The target is an archaeal medium-chain acyl-CoA ligase, possibly just one domain of it: MPDGRIRILDRVDDTIKSGGEWIPSSILESIIVDTTTVANAAVLGKPDDEWGEGPVAAVTPVDDTFEKESVYDQLTKAVEKGQINDWWIPDEIFTLDELPLTSTSKIQKETLRERLDLKHS

The starting binder is a nanobody (VHH): QVQLVESGGGLVQAGGSLRLSCAASGLTSSDYNLGWFRQAPGKEREFVAAILRADYPLYADSVKGRFTISRDNSKNTQYLQMNSLKPEDTAVYYCAAARRFGYSSEERYSYWGQGTQVTVSS

Folding the sequences together gives this model.
């Protein structure tokens, strides 16, 4: 793939633009999977009439002990450490049995957007 | 027309408690992130607490362990329980609502109350 600014527009890393600022989904995903009860995570943009988009997360739990509070605890610790801005925290977490994967085990975010009804109209 | 109305402010001695309420009309509170901000004289308005649509509470460091945010969606009302109050908590407290996205950034909030005064005496 060519390097450059187009990479962001192609959503290879799925940057989220909210209120005219970019939110890096990969940073949020990294923090979320540090939660010991989370097996996998994807952070996506959800369309919003007011802000353009905002972050939401889809997670697969390791087991039945998972609670969404554990994810929010990790995210707020990251805010306290200055790793992320406080308004980057997703206000929705979808708990799923599985995430759609490519043949190389990467998350198919476009398929996930369709399943969660997050596509731009 | 959306309206947010705060109540429960007042004068209290240090170490005391107050419970603020924010009643909403013209919106369904379960569809919003709900927040509290405060502004002391001569200072910028600052984040105090928020409760996300997922009912997850978030707090500023200065109030963690002392304040508890909650909501009762059947009454379209949010609450801020403030315990172990300090003179530094003296401010006008504002409730606010955001459709989604963002919790502590005041520019993300679309609707605001008029504020209620909290004064904590030594």
């Amino acid at each position: 793939m060519p390097d450059g600014r187009i990479r962001i527009l192609d959503r290879v890393d799925d940057t989220i633009k909210s209120g005219g600022e970019w939110i890096p989904s990969s940073i949020l995903e990294s923090i979320i999977v540090d939660t010991t009860t989370v097996a996998n995570a994807a952070v996506l943009g959800k369309p919003d009439d007011e802000w353009g988009e905002g972050p939401v997360a889809a997670v697969t739990p390791v087991d039945d002990t998972f609670e969404k509070e554990s994810v929010y605890d990790q995210l707020t610790k990251a805010v306290e450490k200055g790793q992320i801005n406080d308004w980057w925290i997703p206000d929705e977490i979808f708990t799923l049995d599985e995430l759609p994967l490519t043949s190389t085990s990467k998350i198919q975010k476009e398929t996930l957007r369709e399943r969660l009804d997050l596509k731009h109209s | 027309q959306v309206q947010l109305v705060e109540s429960g402010g007042g004068l209290v001695q240090a170490g005391g408690s107050l419970r603020l309420s924010c009643a909403a009309s013209g919106l369904t509170s379960s569809d919003y992130n709900l927040g509290w901000f405060r502004q002391a004289p001569g200072k910028e308005r600052e984040f105090v607490a928020a409760i996300l649509r997922a009912d997850y509470p978030l707090y500023a460091d200065s109030v963690k362990g002392r304040f508890t945010i909650s909501r009762d969606n059947s009454k379209n009302t949010q609450y801020l329980q403030m315990n172990s109050l300090k003179p530094e908590d003296t401010a006008v407290y504002y409730c606010a609502a955001a459709r989604r996205f963002g919790y502590s950034s005041e520019e993300r909030y679309s609707y605001w109350g008029q504020g209620t005064q909290v004064t904590v005496s030594s």

The site on the target takes in a helical face (E69, Y72, D73, T76, V79, E80), a second helical patch (D86, W87), and nearby strands and loops carrying S18, D48, W51, G54, P55, I89, D91 and E92. It is an acidic surface with several exposed aromatic rings. The binder starts with CDR2 against the helical face and CDR3 around target D86, W87 and W51. Numbering runs sequentially along each chain, with no antibody scheme. Every structure and binding effect here is computed, and none is measured.

## Step 1: position 102

The replacement is G to L at position 102 in the binder's CDR3, where the glycine only grazes target W87. Against the starting design, it is predicted to make a poorer binder.

Leucine gets no better hold on W87, and binder Y103 loses its packing against target I89. The loop may need glycine's backbone freedom here, so G102 stays.

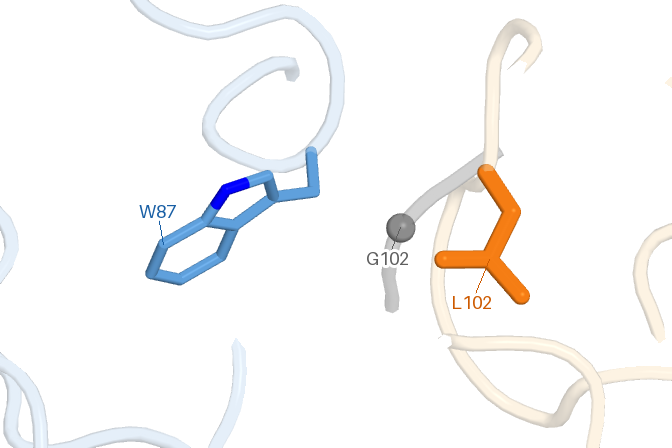
G to L at position 102 near target W87, with the old side chain gray, the new one orange and target residues blue. Only one of the repeated predictions is pictured each time, with dashes for its possible hydrogen bonds; only those that persist from model to model count as bonds in the text.

## Step 2: positions 52, 58 and 105

Three replacements come together: L to F at position 52 and L to I at position 58 in CDR2, and S to T at position 105 in CDR3. The leucines rest on target Y72 and T76 respectively, while the serine hydrogen-bonds to target D86 and touches W87. Here's the deal with this variant: it is predicted to bind better, and it becomes the current lead.

F52 and I58 keep the same partners. T105 bonds to D86 through both side chain and backbone, though binder F101 loses contact with target D48, G54 and P55. An aromatic ring against Y72 and a firmer grip on D86 are both plausible benefits, but the credit can't be divided.

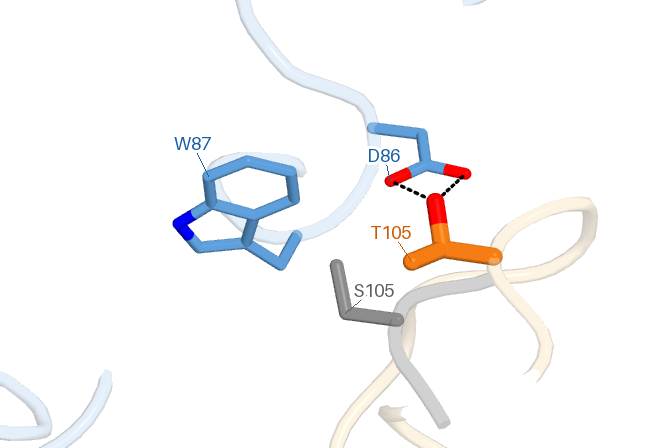
S to T at position 105, with target D86 and W87.

## Step 3: positions 103 and 110

Next, in CDR3, come Y to I at position 103 and S to G at position 110. The tyrosine lies against target T76, D86 and I89 and makes a backbone hydrogen bond to D86, while the serine just brushes target E50. The pair is a large predicted loss for binding and is dropped.

The binder can't be placed reliably, so there are no new contacts to read. I suspect the loss of the ring spanning both helical patches, but neither replacement is tested alone.

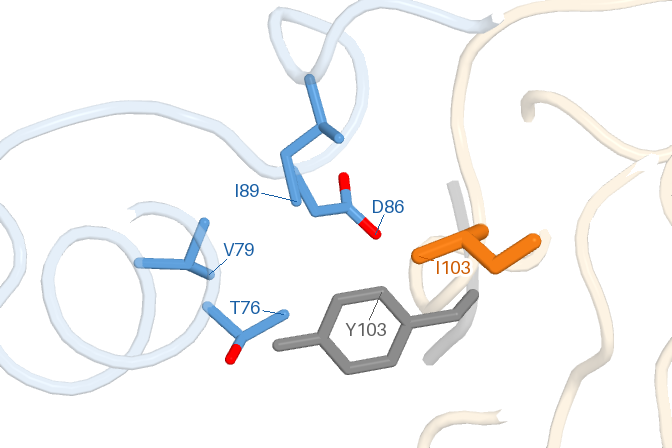
Y to I at position 103, with target T76, V79, D86 and I89.

## Step 4: position 53

This step tries R to L at position 53 in CDR2, where the arginine forms a salt bridge with target D91. The modelled interface is likely worse than the current lead's, so R53 stays.

Leucine hardly reaches D91. Binder R100 also comes off target D48, while F101 regains target G54. A nonpolar side chain is probably a poor match for this acidic edge.

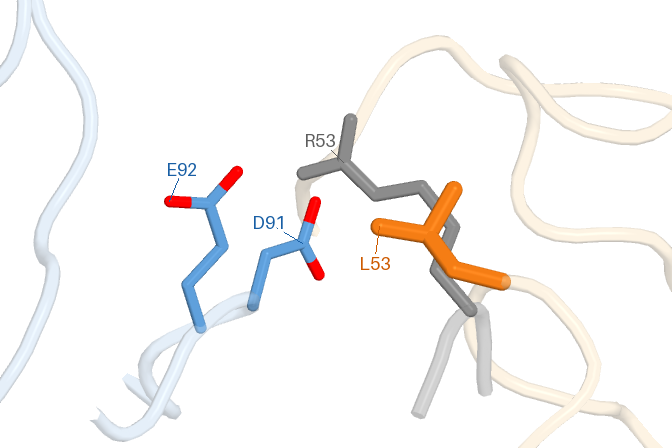
R to L at position 53, with target D91 and E92.

## Step 5: position 105

The replacement is T to L at position 105, the threonine that hydrogen-bonds to target D86. The variant comes out as strongly affinity-lowering in the prediction and is set aside.

Leucine packs against target W87 but makes neither bond to D86. Binder Y56 and Y103 lose packing on target D73 and T76, although F101 regains G54 and P55. Both serine and threonine can offer the carboxylate a hydroxyl, and hydrophobic contact apparently doesn't substitute for that.

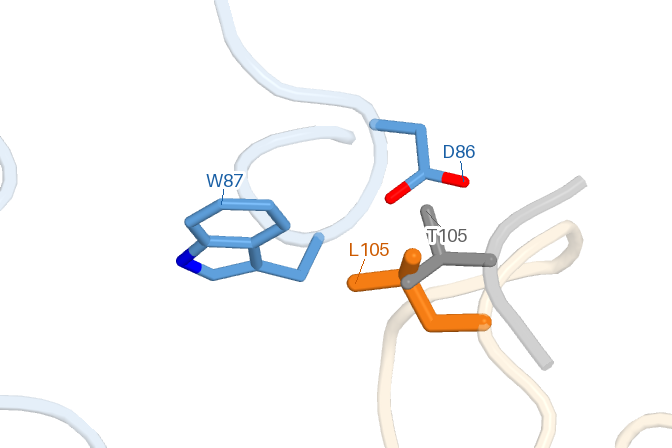
T to L at position 105, with target D86 and W87.

## Step 6: positions 56 and 108

Here we have Y to M at position 56 in CDR2 and R to V at position 108 in CDR3. The tyrosine covers target E69, Y72 and D73 and hydrogen-bonds to D73, while the arginine lies against target W51 and W87. Relative to the current lead, the pair is predicted to weaken binding and is not kept.

The binder shifts on the target. M56 touches K68, E69 and Y72 without the D73 bond, V108 has no lasting contact, and binder R100 loses its salt bridge to target D91. A few contacts form elsewhere, but either replacement could account for the decline.

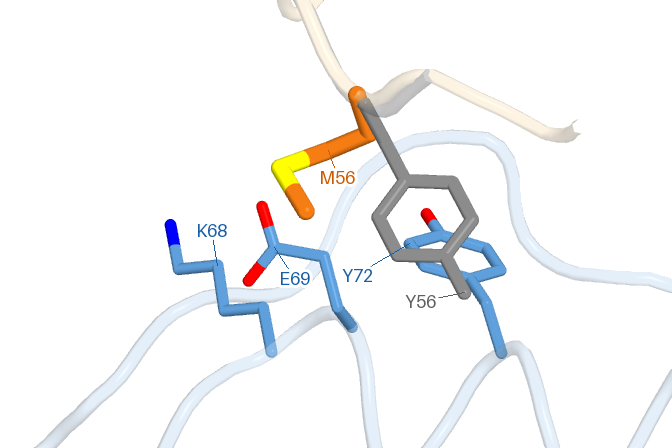
Y to M at position 56, with target K68, E69 and Y72 and the old binder laid onto the new pose.

## Step 7: position 55

The replacement is D to G at position 55, a CDR2 residue with no stable target contact. The upshot for this variant is better predicted binding, and it takes over as the current lead.

Glycine makes no contact either, but binder R100 gains a hydrogen bond to the backbone of target P47, and F101 settles on target G54 and P55. Removing a negative charge near an acidic surface may help, as may a more flexible turn.

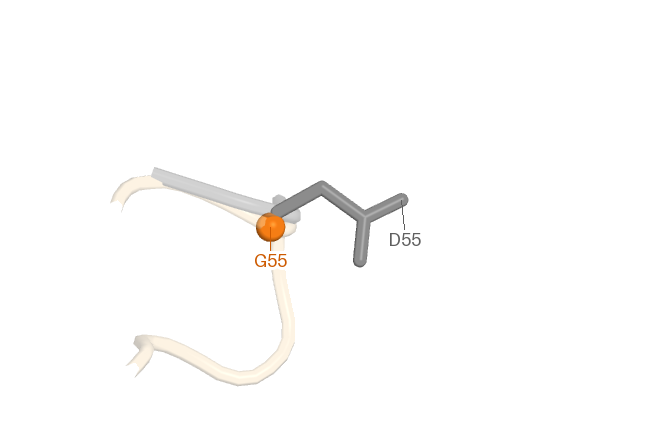
D to G at position 55, with no target residue close enough to draw.

## Step 8: positions 53 and 98

This step pairs R to K at position 53 with A to G at position 98 in CDR3. The arginine bridges to target D91, and the alanine has no steady partner on the target. Together they are a large loss for computed binding, and the current lead stands.

K53 lacks the salt bridge and sits near target K46, a like charge. G98 stays out of contact, while binder R100, F101 and Y103 each lose an interaction. Repulsion and a looser CDR3 could both contribute.

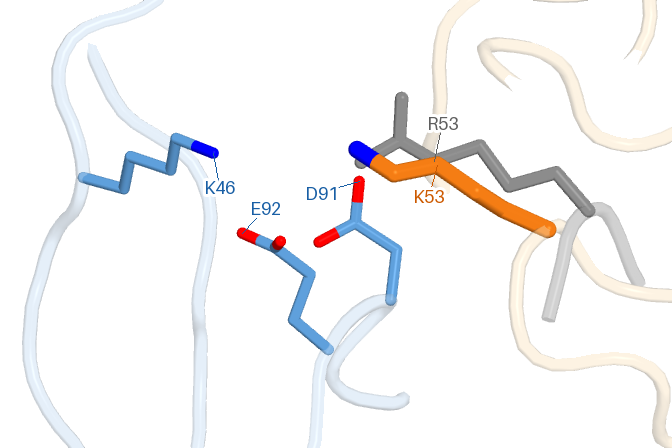
R to K at position 53, with target K46, D91 and E92.

## Step 9: position 98

Now A to G at position 98, the alanine that stays clear of the target, is tried alone. Its predicted interface is likely poorer than the current lead's, so A98 stays.

Binder R100 loses its bond to target P47, and T105 loses the packing on W87 that it has in the current lead. The alanine may steady the base of CDR3. The drop is smaller than in step 8, suggesting that K53 adds to the cost there.

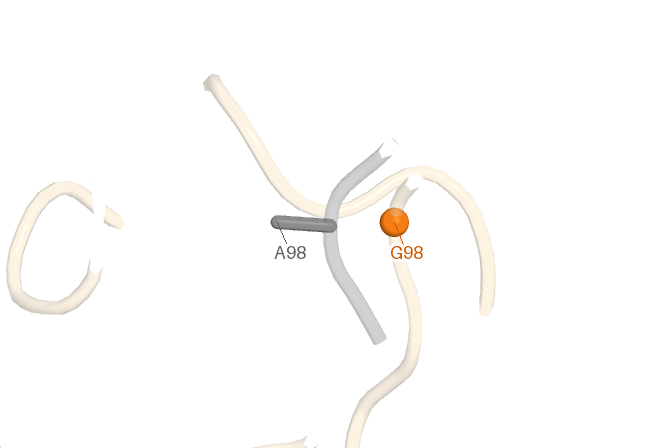
A to G at position 98, with no target residue near enough to show.

## Step 10: positions 29 and 53

The replacements are S to F at position 29 in CDR1 and R to K at position 53. The serine has no regular target contact, and the arginine pairs with target D91. This variant is modelled as affinity-lowering and is left behind.

F29 finds no partner, and this time K53 keeps the salt bridge. Binder R100 loses contacts with target P47 and D91, and F101 with P55. Keeping the charge pair evidently isn't enough here, though the blame could lie with either replacement.

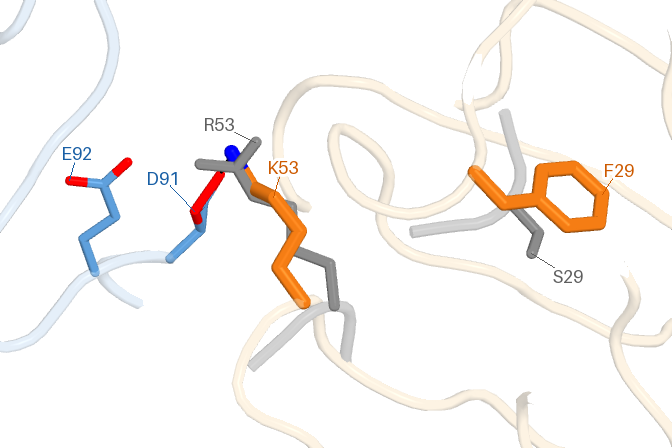
R to K at position 53 and S to F at position 29, with target D91 and E92.

## Step 11: positions 57 and 98

Next are P to T at position 57 in CDR2 and A to G at position 98, neither in steady contact with the target. Against the current lead, they are predicted to give a poorer binder, so neither goes forward.

Both new residues remain off the target. Binder Y56 gains packing and a hydrogen bond with target T76, but framework K64 loses its salt bridge to target E80. Since G98 is unfavorable alone, this says little about T57.

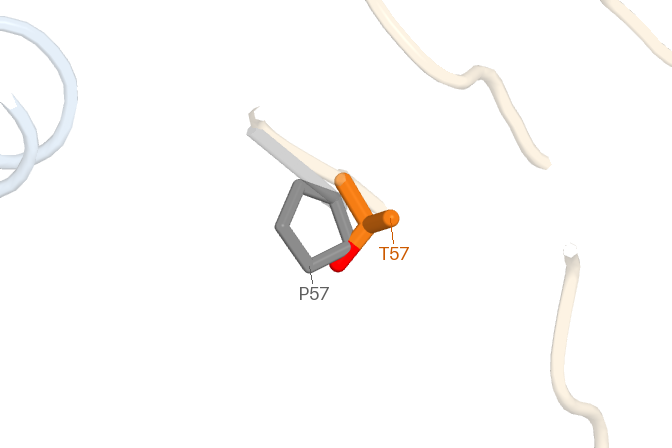
P to T at position 57, with no target residue within drawing range.

## Step 12: position 108

The replacement is R to K at position 108, where the arginine rests against target W51 and W87. Here's how this variant fares: it is predicted to bind far worse, and R108 stays.

Lysine still touches both tryptophans, but binder R100 loses its packing and salt bridge with target D91, and F101 loses W87. Arginine's flat guanidinium group suits aromatic faces and may hold the loop in a way that lysine, or valine in step 6, cannot.

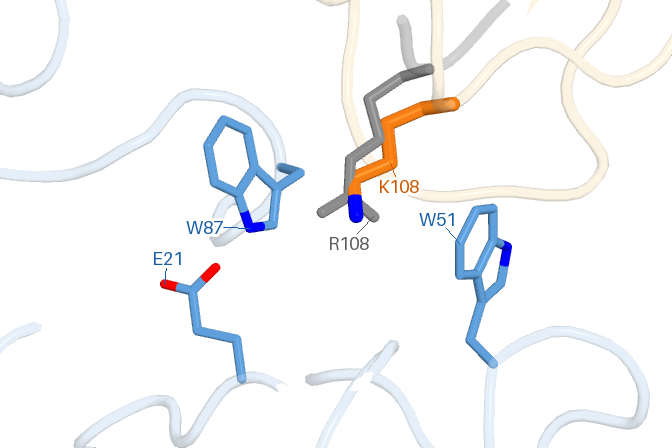
R to K at position 108, with target E21, W51 and W87.

## Step 13: position 101

This step tries F to Y at position 101 in CDR3, whose ring contacts target W51, G54, P55, W87 and D91. It is roughly binding-neutral in the prediction, and the current lead is retained.

Tyrosine adds a hydrogen bond to the P55 backbone but gives up W51, while binder R100 loses target P47 and D48. The gains and losses seem to cancel.

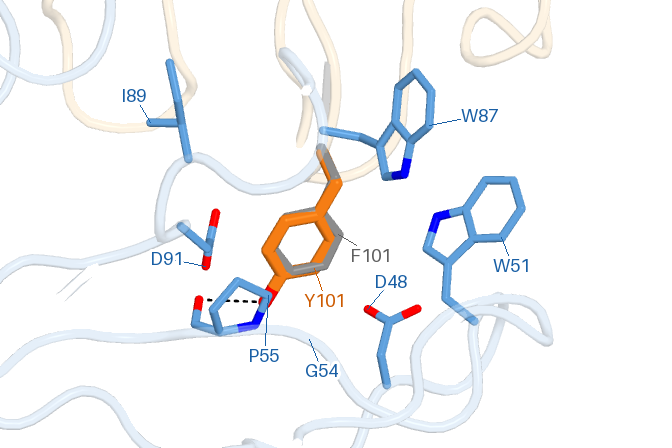
F to Y at position 101, with target D48, W51, G54, P55, W87, I89 and D91.

## Step 14: position 104

The replacement is S to T at position 104 in CDR3, where the serine bonds to target D86 through side chain and backbone. The computed interface is likely far worse than the current lead's, so the threonine is dropped.

T104 keeps both bonds, so its own contacts don't explain the result. Binder R100 loses contacts with target P47 and D91, and Y103 with T76. Branching next to the backbone may distort the loop.

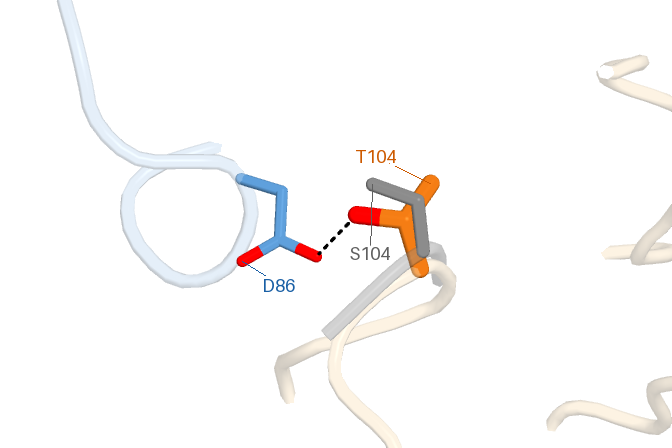
S to T at position 104, with target D86.

## Step 15: positions 101 and 104

Here F to I at position 101 comes with S to R at position 104. The phenylalanine sits among target W51, G54, P55, W87 and D91, and the serine is bonded to target D86. The variant is predicted to be affinity-enhancing and becomes the current lead.

I101 packs on target I89 and makes a backbone hydrogen bond to D91. R104 keeps the backbone bond to D86 and reaches the backbone of target V79. Binder R100 leaves target P47 and the like-charged K46 for S18 and W51, Y56 bonds to T76, and R53 loses its D91 bridge. CDR3 seems to find a better arrangement, though neither replacement can claim it alone.

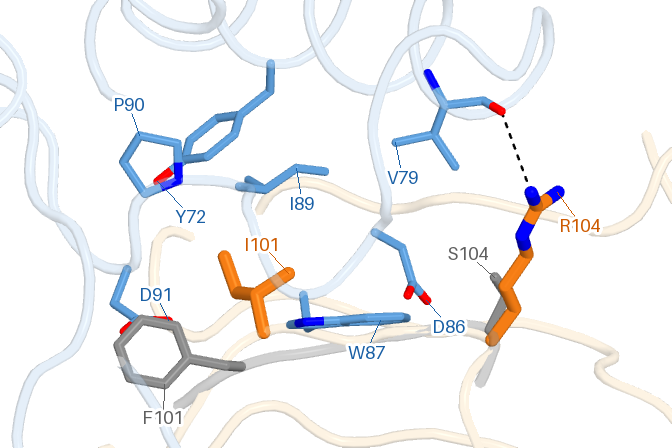
F to I at position 101 and S to R at position 104, with target Y72, V79, D86, W87, I89, P90 and D91.

## Step 16: position 52

The replacement is F to G at position 52, the ring that lies against target Y72. Compared with the current lead, it is predicted to leave a far poorer binder, so F52 stays.

No dependable binding pose emerges. Leucine and phenylalanine both cover Y72, whereas glycine probably leaves a gap and loosens CDR2.

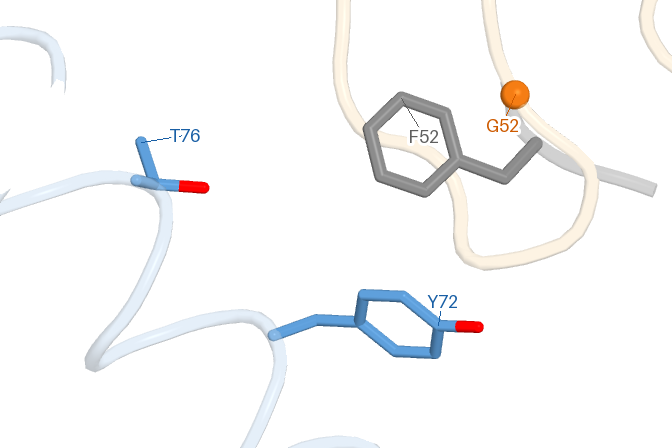
F to G at position 52, with target Y72 and T76.

## What the target wants

The best design overall is the one from step 15: QVQLVESGGGLVQAGGSLRLSCAASGLTSSDYNLGWFRQAPGKEREFVAAIFRAGYPIYADSVKGRFTISRDNSKNTQYLQMNSLKPEDTAVYYCAAARRIGYRTEERYSYWGQGTQVTVSS

It carries F52, G55, I58, I101, R104 and T105, and is predicted to bind far better than the start, with a confidently modelled interface.

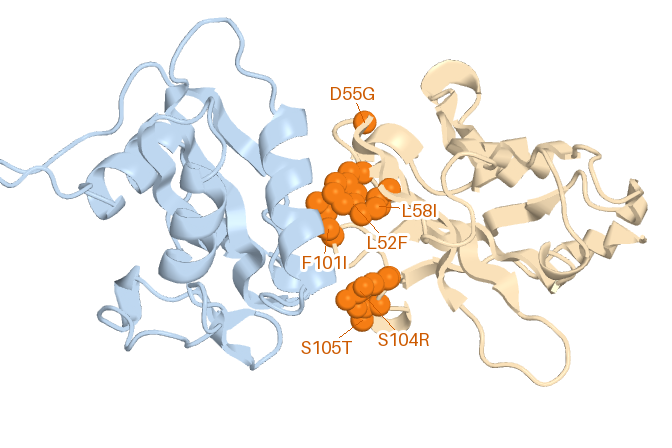
The whole final complex, with the target pale blue, the binder pale orange and side chains that differ from the start as orange spheres.

On the helical face, the predictions favor a bulky hydrophobic residue at binder position 52 against target Y72, tyrosine at 56 bonding to D73 and T76, and an aliphatic side chain at 58 on T76. In CDR3 they favor binder Y103 spanning target T76, D86 and I89, a small hydroxyl side chain at 105 for D86, and arginine at 108 against W51 and W87. The backbones of binder residues 103 to 105 all bond to target D86, and I101 and R104 are supported as a pair.

Positive charge suits the acidic rim: in the final model, binder R53 pairs with target E92, K64 with E80, and R100 with D91. Away from direct contact, the predictions prefer glycine to aspartate at 55 and alanine to glycine at 98. They argue against glycine at 52, leucine at 53, 102 or 105, and the seemingly conservative choices of threonine at 104 and lysine at 108.